The starting design is a nanobody that sits against a largely helical patch of an HTH MerR-type domain-containing protein from Bacillales, with all three CDRs in contact.

Target: MRYYKPIEIAQELQISTSALRHYESWGVVPSPERGENGYRLYTNVHRAYFRCLRALIPGFGFALTYDVLRHIQAAQLDQAFWLVNAEQAKLYEEKSIADQTIALLQDPHLASVGDKKMKQEMTIGEVASLTNVQTSAIRHWEKEGLLVPDRDPDNGYRLYTPVHVRQVLLISSLRKTVYYLEKMKELVQAVEHQSIDKVKEVAGNALDRIHLRNRQQFIGIHQLMELCIETGLIGRKETVLLQANHSFHPDKES

Starting nanobody: QVQLQESGGGLVQPGGSLRLSCAASGRYYKYALYGWFRQAPGKGREFVASIGPGGTVTDYTDSVKGRFTISRDNAKNTMYLQMNNLKPEDTATYYCARMDDIINVENERDYDHWGQGTQVTVSS

Backbone model:
């Protein structure tokens, strides 16, 4: 069995030895054995945990990564995998919304100024129905200054126009990928002034970031599989199908 | 949004004590590492102390070991720097900082969020 000194792992992963101690203390990697002088001795299993930790964070974030690795330590393979799968499903949902927004912006019918099929004054409930967005979200965005509906002078109810419908669709599609309130306000204003090229640019940039995060998630999953193999949670026989039709001779059982 | 606000600075005589506080807001407070840095006039910003997410792993620069104690209270989203036996060379603006992805606790470039700073003056 090969042992690693802390500095060897820290240098490989481009982190400090103090970072290794923090991860151990937080319980995301197993505790190392100690040599006769009290020095930490890491094995290939510990190295696999640290490599997996570093690889999962970019695509999944540190909080989810910590939860996944605690499940692996508890031999709860399926629970770890469903956390990862659920996060991938959320990313797919974001991608689907971004695709729909881009397609909506390229539709000549909706992109036309003065679409006559849509009411010129709508209630919040009508907008929610048309956009499949909850009225609570629409009210929240108004509170944040992203939407400025008119008010009916007779009863004080909010009145929305087709421009507001397009703005609601834009905010709904991009809110998870546009972090700054001022940038989101700029985009919403671009729709009001019919600057379609600017809106397309922002949506395209958001989709590019979704693609990058997707690739980062797969890189992390690769290291998770390596960890599962190293810990014995996934046997080599379960991976033979990926090596495709070649002879596989597992070690003799005696 | 993560925001950090320091307090507790002031003027103190040599040998005195101060306790700095850093109030943190934002998501995932209990997962993050926090540090204190300081900057004396005309000098670069230097690492003072750090405390990990679990509150048990700490690091200190050599010049403050045995005199300064870093701690955190996850229920109050606040961390502290207890500074005892203060010396004139401890005079600086002290900054609280947060690191989400734990890389190198002494490297200021690896910290993601910074406070505004609080002045500590130790005068003889």
């Amino acid at each position: 069995m090969r042992y690693y000194k802390p500095i060897e792992i820290a240098q490989e992963l481009q982190i400090s030895t103090s970072a290794l101690r923090h991860y151990e203390s937080w319980g995301v990697v197993p505790s190392p054995e100690r040599g006769e002088n009290g020095y930490r001795l890491y094995t290939n299993v510990h190295r696999a945990y640290f490599r997996c930790l570093r690889a999962l964070i970019p695509g999944f974030g540190f909080a989810l990564t910590y939860d996944v690795l605690r499940h692996i330590q508890a031999a709860q393979l399926d629970q770890a995998f469903w956390l990862v799968n659920a996060e991938q499903a959320k990313l797919y949902e974001e991608k689907s919304i971004a695709d729909q927004t881009i397609a909506l912006l390229q539709d000549p019918h909706l992109a036309s100024v003065g679409d006559k099929k849509m009411k010129q004054e709508m209630t919040i409930g009508e907008v929610a129905s048309l956009t499949n967005v909850q009225t609570s979200a629409i009210r929240h965005w108004e509170k944040e200054g992203l939407l400025v509906p008119d008010r009916d002078p007779d009863n004080g109810y909010r009145l929305y126009t087709p421009v507001h419908v397009r703005q609601v669709l834009l905010i709904s599609s991009l809110r998870k990928t546009v972090y700054y309130l001022e940038k989101m306000k700029e985009l919403v204003q671009a729709v009001e002034h019919q600057s379609i090229d600017k809106v397309k640019e922002v949506a395209g940039n958001a989709l590019d970031r979704i693609h990058l995060r997707n690739r980062q998630q797969f890189i992390g999953i690769h290291q998770l599989m390596e960890l599962c193999i190293e810990t014995g949670l996934i046997g080599r026989k379960e991976t033979v199908l990926l090596q495709a039709n070649h002879s596989f001779h597992p070690d003799k059982e005696s | 949004q993560v925001q950090l606000q320091e307090s507790g600075g002031g003027l103190v005589q040599p040998g005195g004590s101060l306790r700095l506080s850093c109030a943190a807001s934002g998501r995932y407070y209990k997962y993050a590492l926090y540090g204190w840095f300081r900057q004396a006039p005309g000098k670069g910003r230097e690492f003072v102390a750090s405390i990990g997410p679990g509150g048990t792993v700490t690091d200190y620069t050599d010049s403050v070991k045995g005199r300064f104690t870093i701690s955190r209270d996850n229920a109050k989203n606040t961390m502290y720097l207890q500074m005892n036996n203060l010396k004139p060379e401890d005079t600086a603006t002290y900054y609280c900082a947060r690191m989400d992805d734990i890389i190198n606790v002494e490297n200021e470039r690896d910290y993601d969020h910074w406070g505004q700073g609080t002045q500590v003056t130790v005068s003889s």

The structures here are predicted, and every effect comes from comparing computed interfaces, not from measurement. Numbering is sequential along each chain, with no antibody scheme applied.

In CDR1, Tyr28 and Tyr31 lie against target Phe62 and Ala63, while Leu33 meets target His22. In CDR2, Pro53 rests on target Trp26, Thr56 hydrogen-bonds to target Ser25, Val57 covers target Arg21, His22 and Ser25, and Asp59 forms a salt bridge with that arginine. CDR3 pairs Asp101 with target Arg54, sets Ile102 among target Ala19, His22 and Tyr23, and runs Ile103 and Asn104 along a target loop.

The first mutant combines Asp59Val with Ile103Gln, and it ranks far lower than the start. Valine cannot keep the salt bridge to target Arg21, and glutamine puts a polar group where isoleucine lay against target Ile15. Either loss could matter, but the mutant has no reliable predicted placement to inspect.

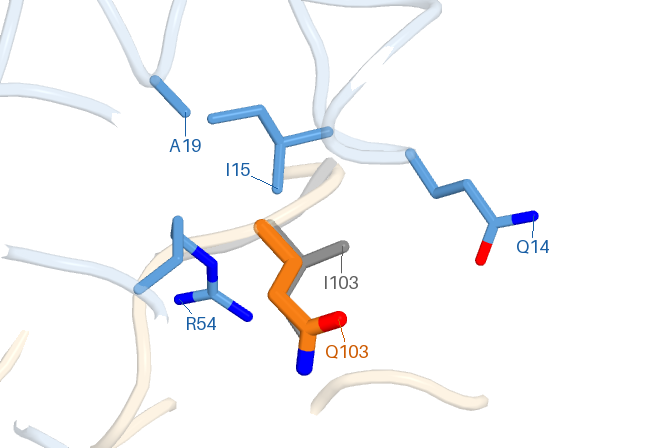
Ile103Gln beside target Ile15, Ala19 and Arg54, with the old side chain in gray, the new in orange and target residues in blue. Only one of the repeated predictions is pictured each time, with dashes for its possible hydrogen bonds; some don't hold up in repeat predictions, and the text doesn't count them.

Asp100Met with Val105Tyr is computed to be unfavorable. Methionine touches target Phe62 as the aspartate did, and tyrosine leans on target Ser18, which valine only grazed. However, binder Tyr28 and Tyr31 both lose contact with Phe62, and binder Thr56 loses its hydrogen bond. The bulkier CDR3 side chains may be nudging the other loops out of place.

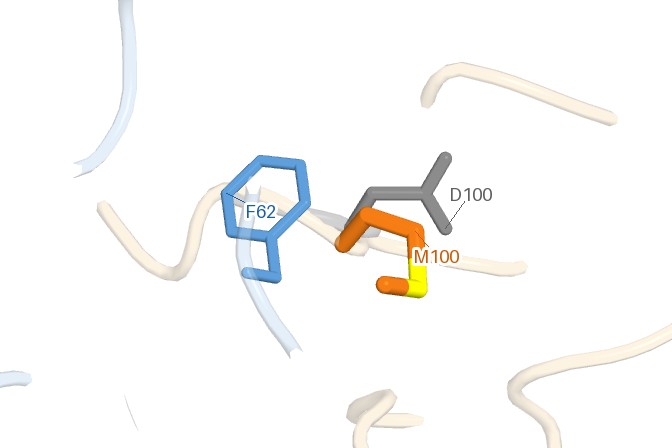
Asp100Met next to target Phe62.

With Pro53Asp and Asp101His, predicted affinity decreases sharply. No dependable pose emerges, so the explanation rests on the old contacts. A charge replaces the proline ring that lay on target Trp26, and histidine removes the negative partner of target Arg54.

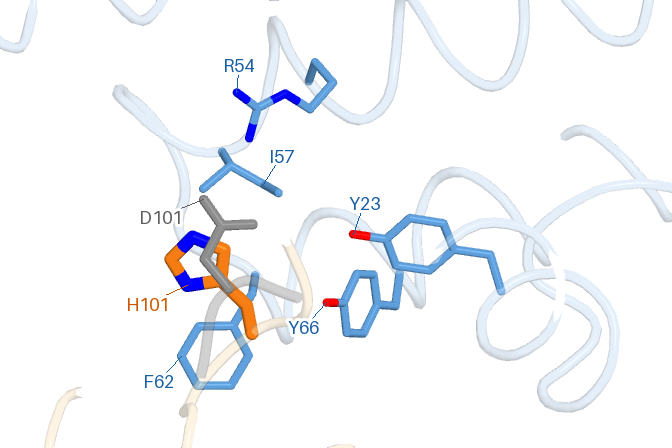
Asp101His among target Tyr23, Arg54, Ile57 and Phe62.

Thr56Ser plus Met99Ala is expected to hurt. Serine keeps the hydrogen bond to target Ser25, and binder position 99 has no lasting target contact with either side chain. Elsewhere, binder Asp101 gains a hydrogen bond to target Tyr23, while binder Tyr28 slips off target Phe62. The methionine might support the loops internally, but the contacts give no clear explanation.

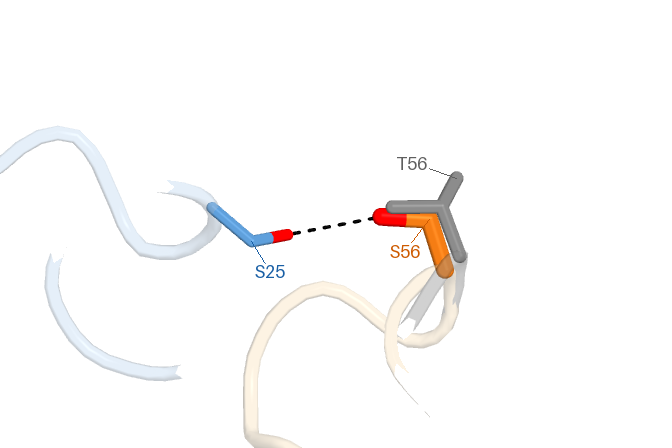
Thr56Ser next to target Ser25.

Predicted binding is much weaker for Asp59Gly with Asp101Ser. This pair removes the carboxylates facing target Arg21 and Arg54, and the nanobody can no longer be placed with confidence. That suggests charge pairing helps to locate it, though the two bridges cannot be weighed separately.

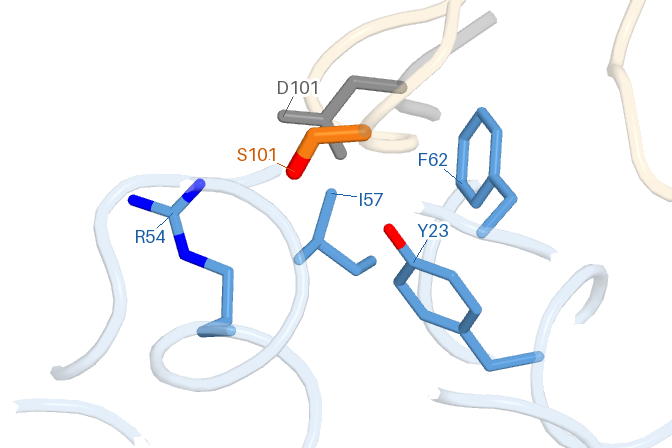
Asp101Ser with target Tyr23, Arg54, Ile57 and Phe62.

A mutant carrying Lys30Leu and Asp101Asn ranks lower than the start. Binder position 30 only brushes target Trp26 before and after. Asparagine stays against target Ile57 and hydrogen-bonds to target Tyr23, but the salt bridge to target Arg54 is gone. Since asparagine is nearly the same shape as aspartate, the missing charge is a plausible cause, although the leucine may contribute.

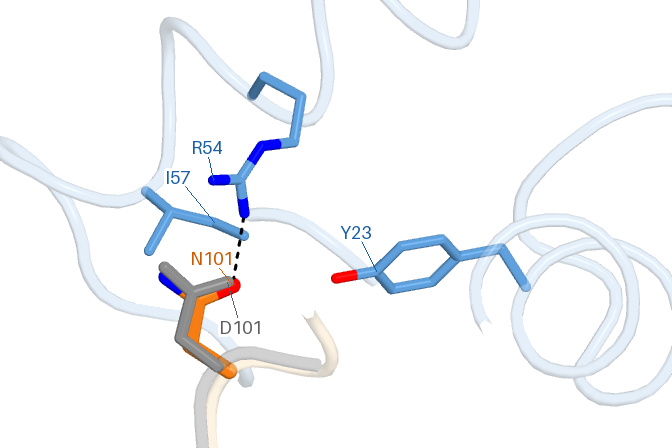
Asp101Asn with target Tyr23, Arg54 and Ile57.

Ile51Thr together with Asn104Asp is computed to be favorable, and this becomes the best design so far. Threonine skims target His22 just as isoleucine did, and aspartate rests on target Ser16 just as asparagine did. The contacts do not explain the gain or show which substitution supplies it. Both are carried forward.

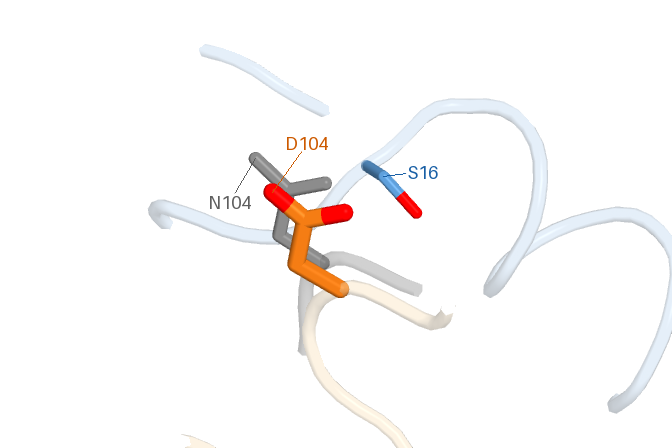
Asn104Asp beside target Ser16.

When Tyr29Phe and Asp110Tyr are added, predicted affinity increases, and both stay in the best design so far. One removes a hydroxyl in CDR1, and the other trades a charge for an aromatic ring in CDR3. Neither position makes consistent contact with the target before or after, so the effect may be indirect, perhaps through loop shape.

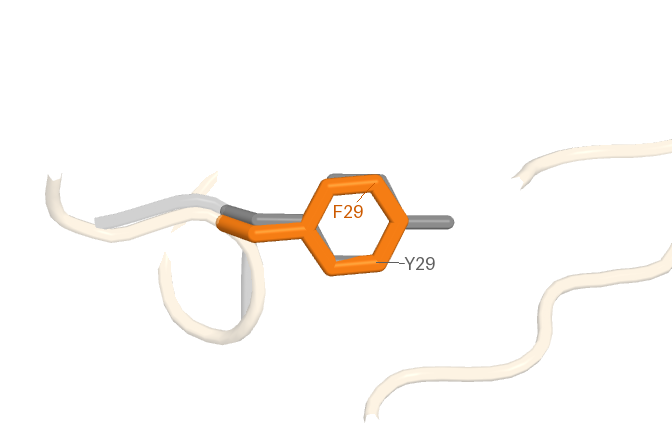
Tyr29Phe, with no target residue near enough to be drawn.

Pro53Ala with Ile103Ser is expected to hurt badly, and it yields no trustworthy pose. Both substitutions shrink nonpolar side chains, which lay on target Trp26 and Ile15 respectively. Binder Ile103 also used its backbone to hydrogen-bond with target Ser16. Serine could do that in principle, but the larger side chain may be what holds the backbone in position.

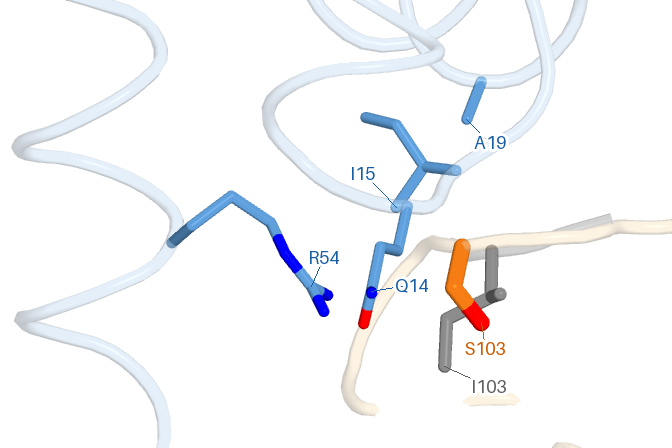
Ile103Ser near target Gln14, Ile15, Ala19 and Arg54.

Thr51Ile and Tyr110Asp, which restore two starting residues, rank lower than the best design so far. Isoleucine regains a glancing touch on target His22, which threonine no longer makes in this background, and position 110 remains without stable contact. At least one of binder Thr51 and Tyr110 therefore seems useful, for reasons the contacts do not reveal, and both are kept.

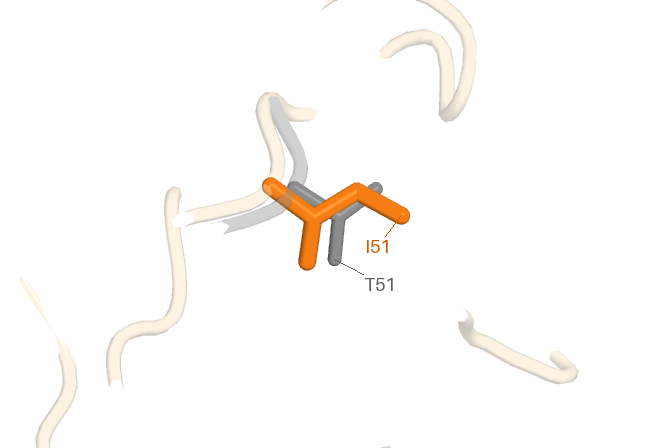
Thr51Ile, with no target residue close enough to show.

For Asp59Glu with Val105Pro, predicted binding is stronger, and the pair joins the best design so far. In the parent, binder Asp59 bridges to target Arg21 and also hydrogen-bonds to target His22. Glutamate, one methylene longer, keeps both interactions, packs against His22 and reaches target Ser18 with another hydrogen bond. Proline settles onto Ser18, where valine made only light contact, and may also stiffen CDR3. Together these gains appear to outweigh the loss of a hydrogen bond that binder Asp101 made to target Tyr23 in the parent.

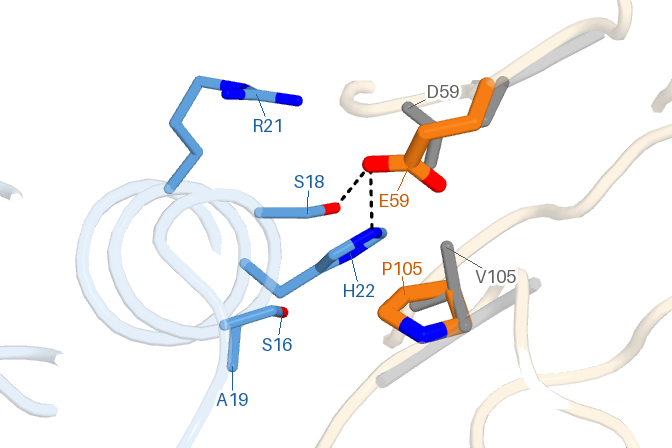
Asp59Glu and Val105Pro around target Ser18, Arg21 and His22.

Combining Ile102Leu and Pro105Tyr is computed to be highly unfavorable, with no convincing docked arrangement. Binder Ile102 fitted against target Ala19, His22 and Tyr23, and its backbone hydrogen-bonded to that tyrosine. Leucine is similarly hydrophobic but branches differently, so it may fit poorly. Equally, replacing the compact proline on target Ser18 with a large ring could be responsible.

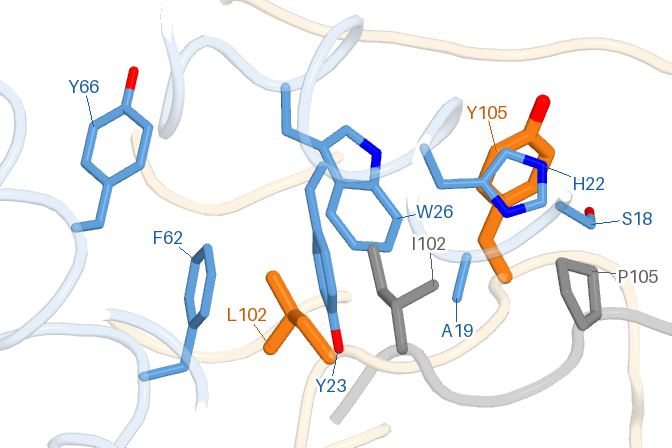
Ile102Leu and Pro105Tyr with target Ser18, Ala19, His22 and Tyr23.

Val57Gln plus Pro105Leu ranks far lower. Glutamine keeps valine's contacts with target Arg21 and His22 but loses target Ser25. Leucine spreads beyond target Ser18 onto Ala19 and His22, while binder Glu59 loses its hydrogen bonds to Ser18 and His22 and its packing on the histidine. The leucine may be crowding out the glutamate, so extra contact at one position could cost better contacts nearby.

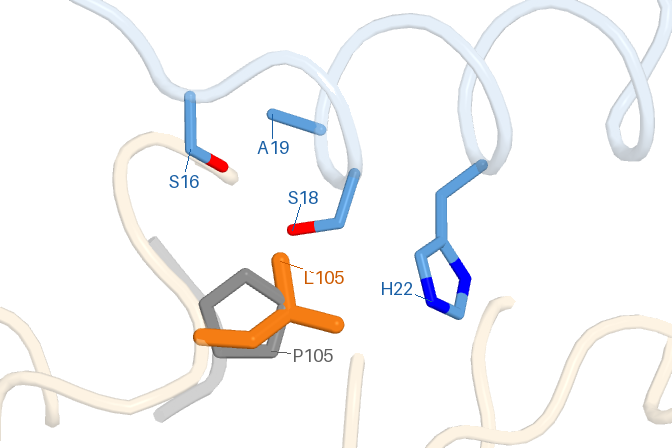
Pro105Leu beside target Ser16, Ser18, Ala19 and His22.

Predicted affinity decreases steeply with Tyr28Thr and Ile102Glu, and the binding pose becomes uncertain. Threonine lacks the ring that lay on target Phe62 and Ala63. Glutamate brings a charge into the site between target Ala19, His22 and Tyr23, where shedding its water is probably costly.

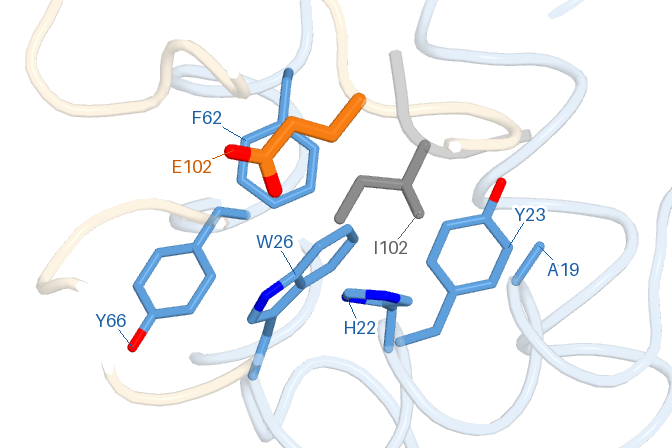
Ile102Glu among target Ala19, His22, Tyr23 and Trp26.

The best design overall carries Tyr29Phe, Ile51Thr, Asp59Glu, Asn104Asp, Val105Pro and Asp110Tyr. It ranks far higher than the start, and its interface is predicted with confidence.

Final nanobody: QVQLQESGGGLVQPGGSLRLSCAASGRYFKYALYGWFRQAPGKGREFVASTGPGGTVTEYTDSVKGRFTISRDNAKNTMYLQMNNLKPEDTATYYCARMDDIIDPENERYYDHWGQGTQVTVSS

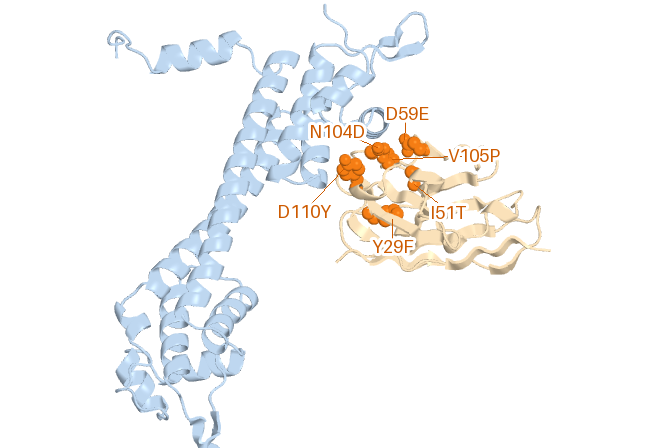
The final complex, with the target in pale blue, the binder in pale orange and side chains that differ from the start as orange spheres.

Against this target, the predictions favor a binder with acidic side chains flanking a well-fitted nonpolar center. Binder Glu59 pairs with target Arg21 while reaching Ser18 and His22, and binder Asp101 pairs with target Arg54. The favored center has Ile102 against target Ala19, His22 and Tyr23, and Ile103 on target Ile15 with its backbone bonded to Ser16. Compact residues at binder positions 53, 57 and 105 (proline, valine and proline) line the target helix from Ser18 to Trp26, with Thr56 hydrogen-bonding to target Ser25. Binder Tyr28 and Tyr31 provide aromatic cover for target Phe62 and Ala63, and in the final design Tyr31 also hydrogen-bonds to target Asp67.

The predictions disfavor mutants that neutralize either acid, put polar residues at the nonpolar contacts, or add bulk at binder position 105. Because the substitutions all come in pairs, each single-position preference is an inference.